The target is SdhE, an FAD assembly factor from Gammaproteobacteria. The binder is an antibody Fv, numbered sequentially along each chain.

Target sequence: MVSDEEINRMRWAARRGMLELDLVLEPFVQSRFATLDEADRIRFKDLMLSEDQDLFAWFMRREQPQDRELALIVKKILDFTHTSPDDR

Starting binder: VH: EVQLVESGGGLVQPGGSLRLSCAASGFTIDDYWMHWVRQAPGKGLEWVASIYPEYGRTYYADSVKGRFTISADTSKNTAYLQMNSLRAEDTAVYYCAREEWVNQKPGGMDYWGQGTLVTVSS VL: DIQMTQSPSSLSASVGDRVTITCRASQSIRDYLAWYQQKPGKAPKLLIYSASSLQSGVPSRFSGSRSGTDFTLTISSLQPEDFATYYCQQYLLTPLTFGEGTKVEIK

Predicted complex (target, then binder):
Amino acid sequence: MVSDEEINRMRWAARRGMLELDLVLEPFVQSRFATLDEADRIRFKDLMLSEDQDLFAWFMRREQPQDRELALIVKKILDFTHTSPDDR
Amino acid sequence: EVQLVESGGGLVQPGGSLRLSCAASGFTIDDYWMHWVRQAPGKGLEWVASIYPEYGRTYYADSVKGRFTISADTSKNTAYLQMNSLRAEDTAVYYCAREEWVNQKPGGMDYWGQGTLVTVSS
Amino acid sequence: DIQMTQSPSSLSASVGDRVTITCRASQSIRDYLAWYQQKPGKAPKLLIYSASSLQSGVPSRFSGSRSGTDFTLTISSLQPEDFATYYCQQYLLTPLTFGEGTKVEIK
């Protein structure tokens, strides 16, 4: 039940203007956002409200968020990033 | 009926190890935050560790980081706390707790076990 | 780390009294605040979650409120079974932290 409008909003939010982040977040939105359950979609939307420096720490330096909800969706995105492109 | 049953507590010397178990029934632990919370005799509650089994995410209090490991075996519906390098200050009743979801957000620890006593003494 | 400053550490009250217990968070925790009741030799019992929401099966004489980082548990008319120790707990950020507890005793 994910609308094209919601997907497009998330694509916009995922474009941080930092190449490192864009290469992680944009592919995830394109490939997985529409198939997330409602809880993970909410977590992703909340994640996009985070500062770029926090996102960089979590995705590039592999630090764990203190917010346990954000930690769940960060884990899912990192698992996607480690998945072979052929298996995505 | 939701139920949590801790086991594995006992008397151990400083530097020793114990493994605590938290057997769950009435729900599956896969999609819940499971916690260990301890209480030293006559003292308050202290959070120790958390796990979300489905994602394998874990957190630890600084006082136990590097010494304790929380884990889960979803096929046995059981969470564990491996306690190594035990110290006298680890003496406490150890509770296992489940954290409820309310509107898809954490909503507090709604079910607790009855606790298992760990005594670390010479 | 978020510190939870709970007061008073103890109080004496009579059956029928209105009892108020407070917790202050060292930073914003929004509504991510729970209250627990613990009787001697027993596990804690969740009373209030989300600062003000009553857990199922908990009597309506218990209520919770928030003003900024100040949180209050109120027992409108204390009953004999309410003599216990009460803890607040923030669950917004790790490390998860409890207040030090408030012991409610018979006067």
């Amino acid at each position: 039940m994910v609308s094209d409008e919601e997907i497009n909003r998330m694509r916009w939010a995922a474009r941080r203007g930092m190449l490192e982040l864009d290469l992680v977040l944009e592919p995830f939105v394109q490939s997985r956002f529409a198939t997330l359950d409602e809880a993970d979609r909410i977590r992703f939307k909340d994640l996009m409200l985070s500062e770029d420096q926090d996102l960089f720490a979590w995705f590039m330096r592999r630090e764990q968020p203190q917010d346990r909800e954000l930690a769940l969706i960060v884990k899912k995105i990192l698992d996607f990033t480690h998945t072979s492109p052929d298996d995505r | 009926e939701v139920q949590l049953v801790e086991s594995g507590g006992g008397l151990v010397q400083p530097g020793g190890s114990l493994r605590l178990s938290c057997a769950a029934s009435g729900f599956t632990i896969d999609d819940y935050w499971m916690h260990w919370v301890r209480q030293a005799p006559g003292k308050g509650l202290e959070w120790v560790a958390s796990i979300y089994p489905e994602y394998g995410r874990t957190y630890y209090a600084d006082s136990v980081k590097g010494r304790f490991t929380i884990s889960a075996d979803t096929s046995k519906n059981t969470a564990y706390l491996q306690m190594n390098s035990l110290r006298a200050e680890d003496t406490a009743v150890y509770y296992c707790a489940r954290e409820e979801w309310v509107n898809q957000k954490p909503g507090g620890m709604d079910y607790w076990g009855q606790g298992t006593l760990v005594t670390v003494s010479s | 780390d978020i510190q939870m400053t709970q007061s008073p550490s103890s109080l004496s009250a009579s059956v029928g009294d209105r009892v108020t217990i407070t917790c202050r968070a060292s930073q914003s925790i929004r509504d991510y605040l729970a209250w627990y009741q613990q009787k001697p030799g027993k596990a804690p019992k969740l009373l209030i979650y989300s600062a003000s929401s009553l857990q199922s099966g908990v009597p309506s004489r218990f209520s919770g409120s928030r003003s900024g980082t100040d949180f209050t548990l109120t027992i409108s008319s204390l009953q004999p079974e309410d003599f216990a120790t009460y803890y607040c707990q923030q669950y917004l950020l790790t490390p998860l932290t409890f207040g030090e507890g408030t012991k409610v005793e018979i006067k």

The site spans helical target residues from Glu38 to Arg43, a loop from Gln64 to Asp67, and a helical stretch from Arg68 to Lys76. Nothing here has been made or tested, so all structures and binding effects are predictions. Each variant is built on the best design so far, called the template.

## Variant 1

The heavy-chain Y59T + light-chain L92T variant is predicted to bind much less tightly than the template. Heavy-chain Tyr59 lies against target Gln64, Arg68 and Ala71 and hydrogen-bonds to the Pro65 backbone, while light-chain Leu92 only grazes the target. Threonine may be too short to replace the ring, but the variant yields no reliable structure to check.

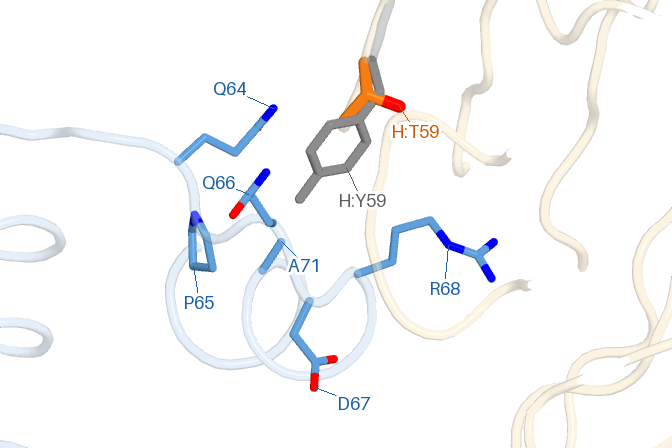
Heavy-chain Y59T is overlaid on the template pose near target Gln64, Pro65 and Arg68, with the old side chain gray, the new one orange and the target blue. Throughout, dashed lines are the polar contacts of just the one model drawn; the description keeps to bonds found in a majority of the models.

## Variant 2

For heavy-chain Y55K + Y59D, the computed verdict is strongly destabilizing for binding. In the template, heavy-chain Tyr55 rests on target Leu72 and Lys76 and hydrogen-bonds to Asp40 and Lys76. Two contacting rings give way to charged side chains, plausibly sacrificing packing, though the resulting pose is uncertain.

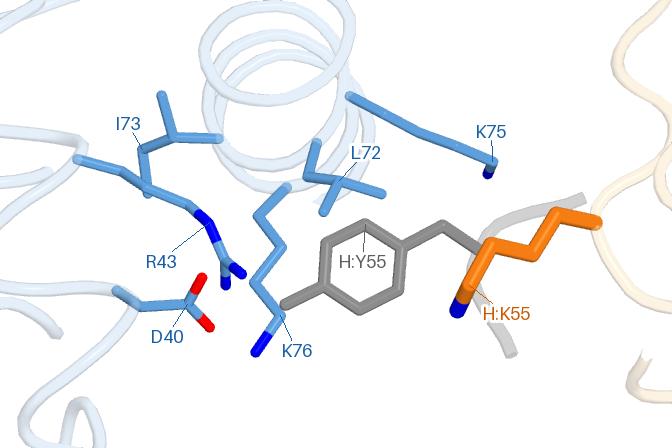
Heavy-chain Y55K is shown with target Asp40, Leu72 and Lys76.

## Variant 3

Relative to the template, heavy-chain Y55F + Q104R + light-chain Y91K is expected to bind worse. Heavy-chain Phe55 keeps the packing but lacks the hydrogen-bonding hydroxyl. Heavy-chain Arg104 touches target Ile42, giving up glutamine's hydrogen bond to Glu38. Light-chain Lys91 retains a backbone hydrogen bond to target Arg68 but brings a like charge close. Any of these could contribute.

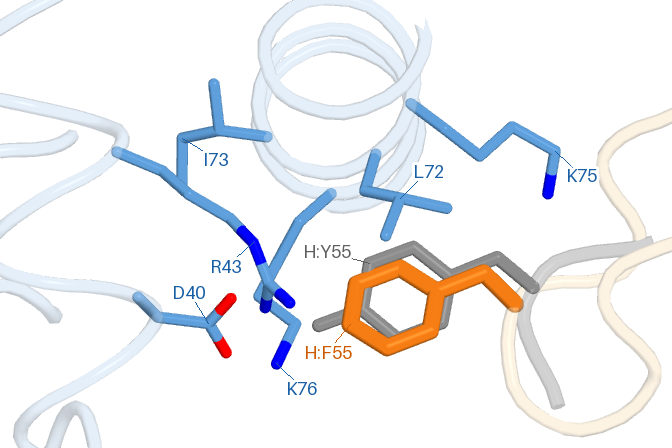
Heavy-chain Y55F is shown with target Asp40, Leu72 and Lys76.

## Variant 4

Engineered into the template, heavy-chain Y55D + T58Y is predicted to loosen binding. Heavy-chain Asp55 forms a salt bridge with target Lys75, but position 58 loses its backbone hydrogen bond to target Gln64. The binder shifts, taking heavy-chain Trp33 off target Arg68 and Leu72, and heavy-chain Tyr52 off Leu72. The new contacts apparently cannot compensate.

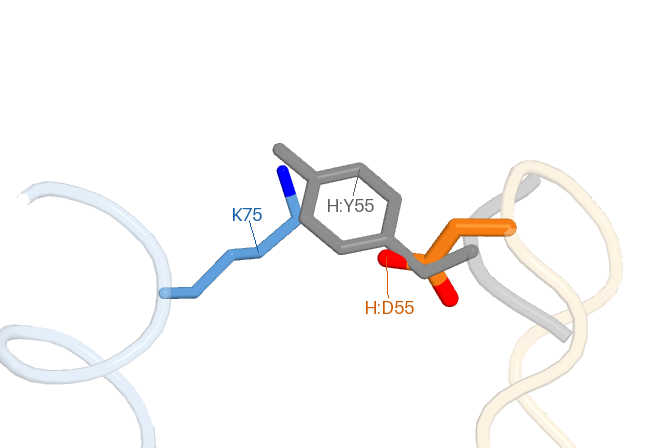
Heavy-chain Y55D is shown near target Lys75, with the template overlaid on the new pose.

## Variant 5

The light-chain Y91D + L93I variant is modelled as binding far less tightly than the template. Light-chain Asp91 keeps the backbone bond to target Arg68, and light-chain Ile93 lies on target Gln66 and Asp67 as leucine does. Those contacts leave the drop unexplained. Elsewhere, some contacts form, while heavy-chain Trp33 leaves target Leu72 and heavy-chain Tyr55 loses its bond to target Asp40.

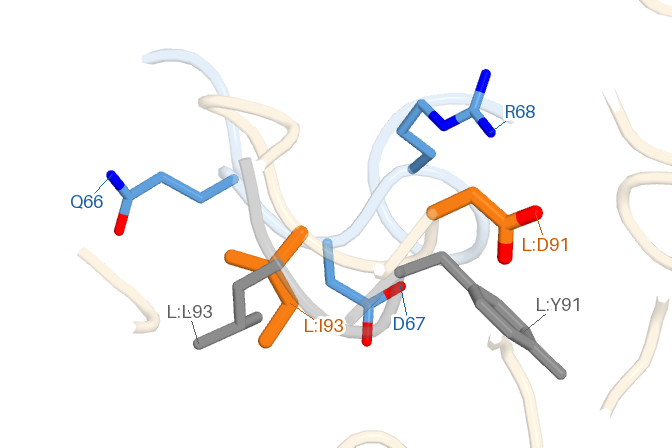
Light-chain Y91D + L93I is shown with target Gln66, Asp67 and Arg68.

## Variant 6

Heavy-chain W33A + Q104R is computed to destabilize binding severely. Alanine removes the broad ring that covers target Arg68 and Leu72, and arginine displaces the glutamine bonded to target Glu38. Lost packing is a plausible cause, but no dependable pose emerges.

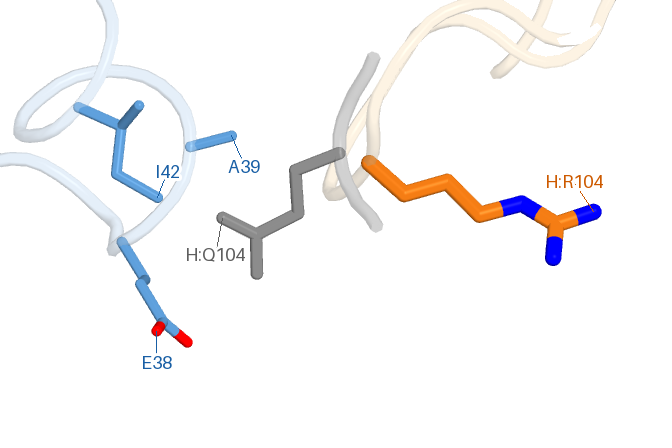
Heavy-chain Q104R is overlaid on the template pose beside target Glu38, Ala39 and Ile42.

## Variant 7

Compared with the template, heavy-chain P106N + D110L is expected to bind better. Heavy-chain Pro106 simply rests against target Glu69, whereas Asn106 also hydrogen-bonds to it through the backbone. This makes chemical sense, since proline has no backbone NH to donate. Heavy-chain position 110 has no lasting target contact before or after, though an indirect contribution remains possible. Both replacements enter the template.

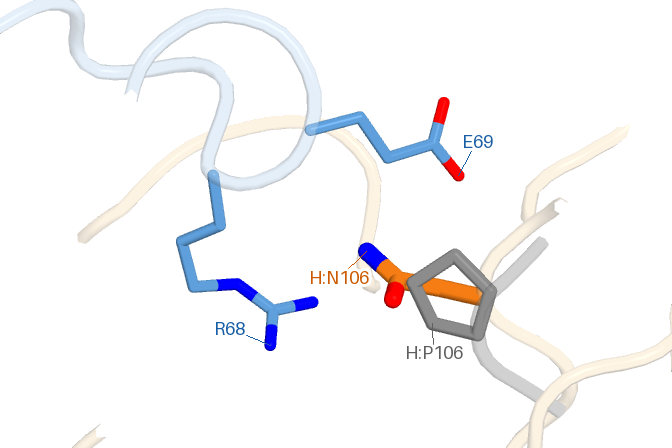
Heavy-chain P106N is shown with target Arg68 and Glu69.

## Variant 8

Introducing heavy-chain Y55H + K105R + light-chain L92R is predicted to loosen binding greatly. Heavy-chain His55 bonds to the target Leu72 backbone but loses tyrosine's contact with Lys76. In this template, heavy-chain Lys105 forms salt bridges with target Asp46 and Glu69, and arginine keeps only the former. Light-chain position 92 stays peripheral, so the heavy-chain losses offer the more visible explanation.

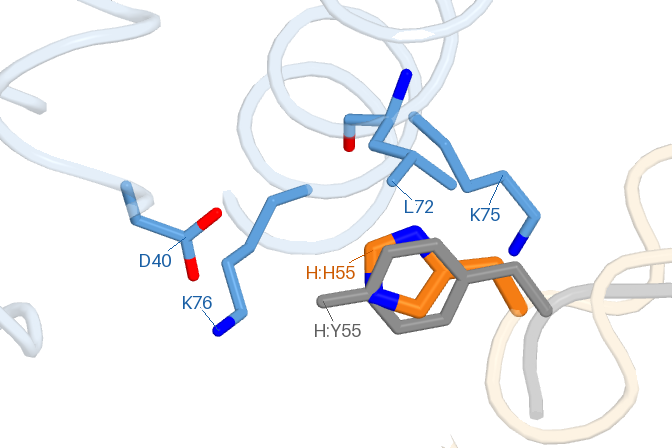
Heavy-chain Y55H is shown with target Leu72, Lys75 and Lys76.

## Variant 9

The heavy-chain N103D + Q104I variant is predicted to bind less tightly than the template. Heavy-chain position 103 has no persistent target contact, and Ile104 meets target Ala39 and Ile42 just as glutamine now does. Nearby, heavy-chain Asn106 stops packing against target Glu69, hinting at a subtle disturbance of the CDR-H3 loop.

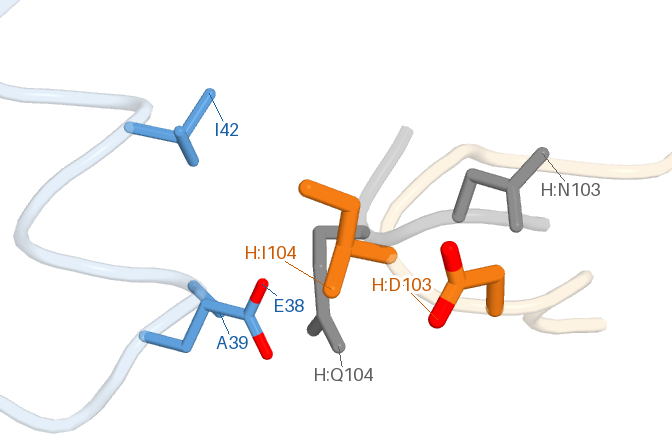
Heavy-chain N103D + Q104I is shown with target Glu38, Ala39 and Ile42.

## Variant 10

For heavy-chain W33Y + R57I + N103D, the computed verdict is stabilizing for binding. Heavy-chain Tyr33 preserves the packing on target Arg68 and Leu72 and adds a hydrogen bond to the Arg68 backbone. Heavy-chain Ile57 gives up arginine's contacts with target Gln64 and Lys75 to sit on Ala71, a natural nonpolar partner. Heavy-chain Asp103 still makes no stable contact. Their individual shares are unknown, and all three are carried forward.

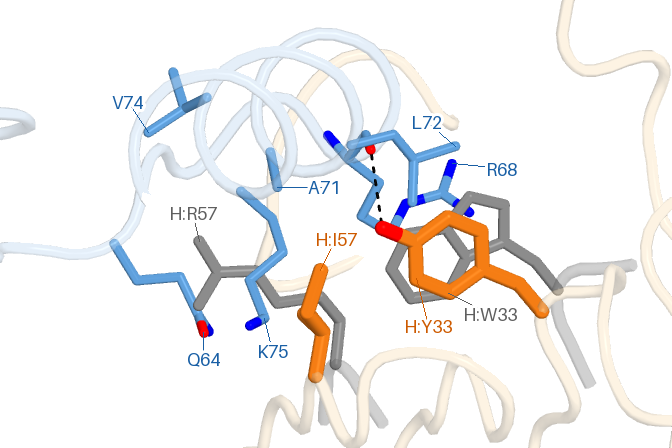
Heavy-chain W33Y + R57I is shown with target Gln64, Arg68, Ala71, Leu72 and Lys75.

## Variant 11

Relative to the template, heavy-chain N106I + G107L + light-chain Y91E is expected to bind worse. Heavy-chain Ile106 and light-chain Glu91 retain the backbone bonds to target Glu69 and Arg68, respectively, and heavy-chain Leu107 finds no regular partner. Heavy-chain Gln104 slips off target Glu38, but the contacts explain little. Losing glycine's flexibility might strain the loop.

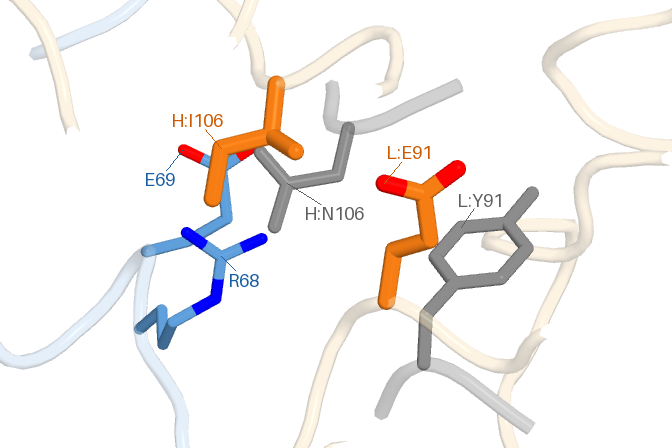
Heavy-chain N106I + light-chain Y91E is shown with target Arg68 and Glu69.

## Variant 12

Engineered into the template, heavy-chain Y33F + I57K is predicted to weaken binding sharply. Phenylalanine cannot supply tyrosine's hydrogen bond to the target Arg68 backbone, and lysine replaces the nonpolar partner of target Ala71. The complex cannot be modelled with confidence, so the cause remains tentative.

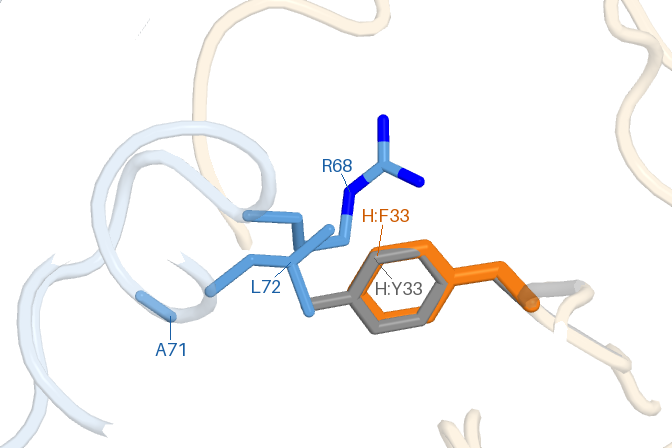
Heavy-chain Y33F is overlaid on the template pose near target Arg68, Ala71 and Leu72.

## Variant 13

The heavy-chain Y59G + light-chain Y32L + L96F variant is modelled as binding much less tightly than the template. Heavy-chain Gly59 merely brushes target Gln64, and light-chain Leu32 loses tyrosine's hydrogen bond and packing with target Glu69. Light-chain Phe96 stays against target Arg68. The pose moves, drawing heavy-chain Tyr33 off target Arg68 and Leu72, which suggests that the removed tyrosines help position the antibody.

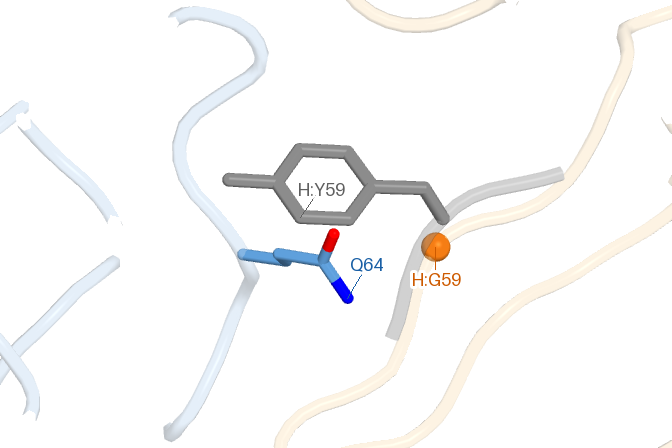
Heavy-chain Y59G is shown near target Gln64, with the template overlaid on the new pose.

## Variant 14

Heavy-chain Y33F + I57Y is computed to destabilize binding. Heavy-chain Phe33 keeps target Leu72 but loses Arg68. Heavy-chain Tyr57 spreads across target Gln64, Ala71 and Lys75 and bonds to the Ala71 backbone, while neighbouring Tyr59 loses its hold on target Pro65 and Arg68. With Phe33 present, tyrosine at 57 thus fares better than lysine, yet its wider reach seems not to offset the losses around target Arg68.

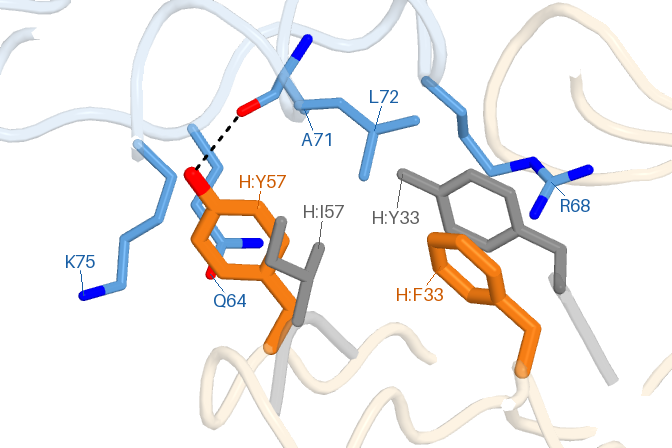
Heavy-chain Y33F + I57Y is shown with target Gln64, Arg68, Ala71, Leu72 and Lys75.

## Variant 15

Compared with the template, heavy-chain N106T + light-chain Y91E + L96Q is expected to bind far worse. Light-chain Glu91 and Gln96 maintain contact with target Arg68. However, heavy-chain Thr106 and light-chain Tyr32 both lose target Glu69, which now lies near the like charge of heavy-chain Glu99. Exchanging hydrogen bonds for repulsion may account for the drop.

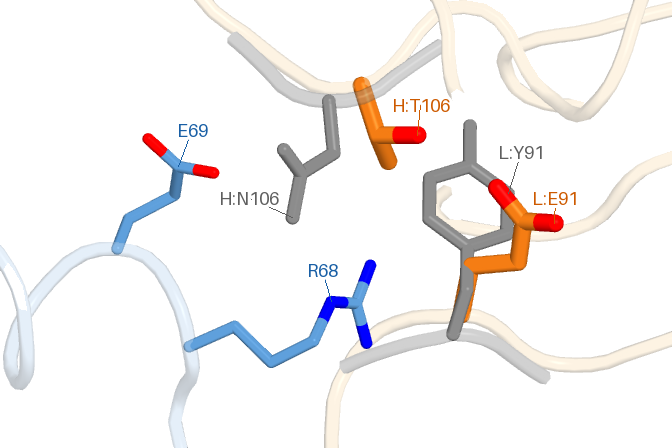
Heavy-chain N106T + light-chain Y91E is shown with target Arg68 and Glu69.

## What the predictions favor

The best design is variant 10, which carries heavy-chain W33Y + R57I + N103D + P106N + D110L and is predicted to bind far better than the starting antibody.

Its sequence is: VH: EVQLVESGGGLVQPGGSLRLSCAASGFTIDDYYMHWVRQAPGKGLEWVASIYPEYGITYYADSVKGRFTISADTSKNTAYLQMNSLRAEDTAVYYCAREEWVDQKNGGMLYWGQGTLVTVSS VL: DIQMTQSPSSLSASVGDRVTITCRASQSIRDYLAWYQQKPGKAPKLLIYSASSLQSGVPSRFSGSRSGTDFTLTISSLQPEDFATYYCQQYLLTPLTFGEGTKVEIK

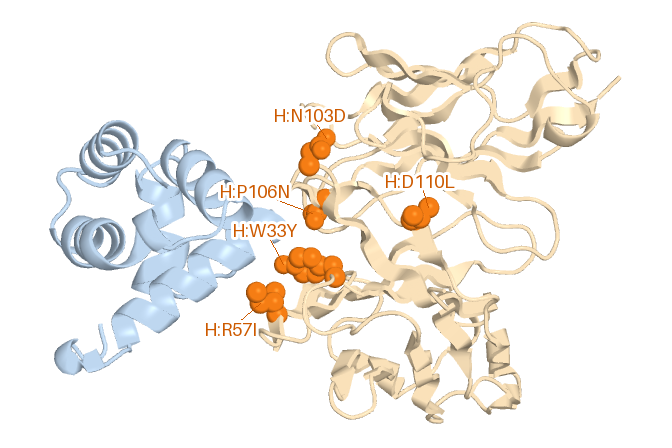
The final complex shows the target in pale blue, the binder in pale orange and the replaced side chains as orange spheres.

The modelled interface centres on target Arg68. Heavy-chain Glu99 pairs with its charge, heavy-chain Tyr33 and Tyr59 and light-chain Thr94 and Leu96 pack around it, and the light-chain Tyr91 backbone bonds to it. Aromatic heavy-chain residues 33, 52, 55 and 101 cover target Leu72, while light-chain Thr94 and heavy-chain Thr58 and Tyr59 hydrogen-bond to the target loop.

The predictions favor tyrosines that both pack and hydrogen-bond at heavy-chain 33 and 59 and light-chain 32. They also favor keeping tyrosine at heavy-chain 55 and glutamine at 104, with nonpolar isoleucine at 57 facing target Ala71 and asparagine at 106 offering its backbone to target Glu69. They discourage shrinking the contacting rings, putting a charge at light-chain 91, or crowding target Arg68 or Glu69 with like charges. Because every variant combines replacements, these preferences for individual positions remain inferences.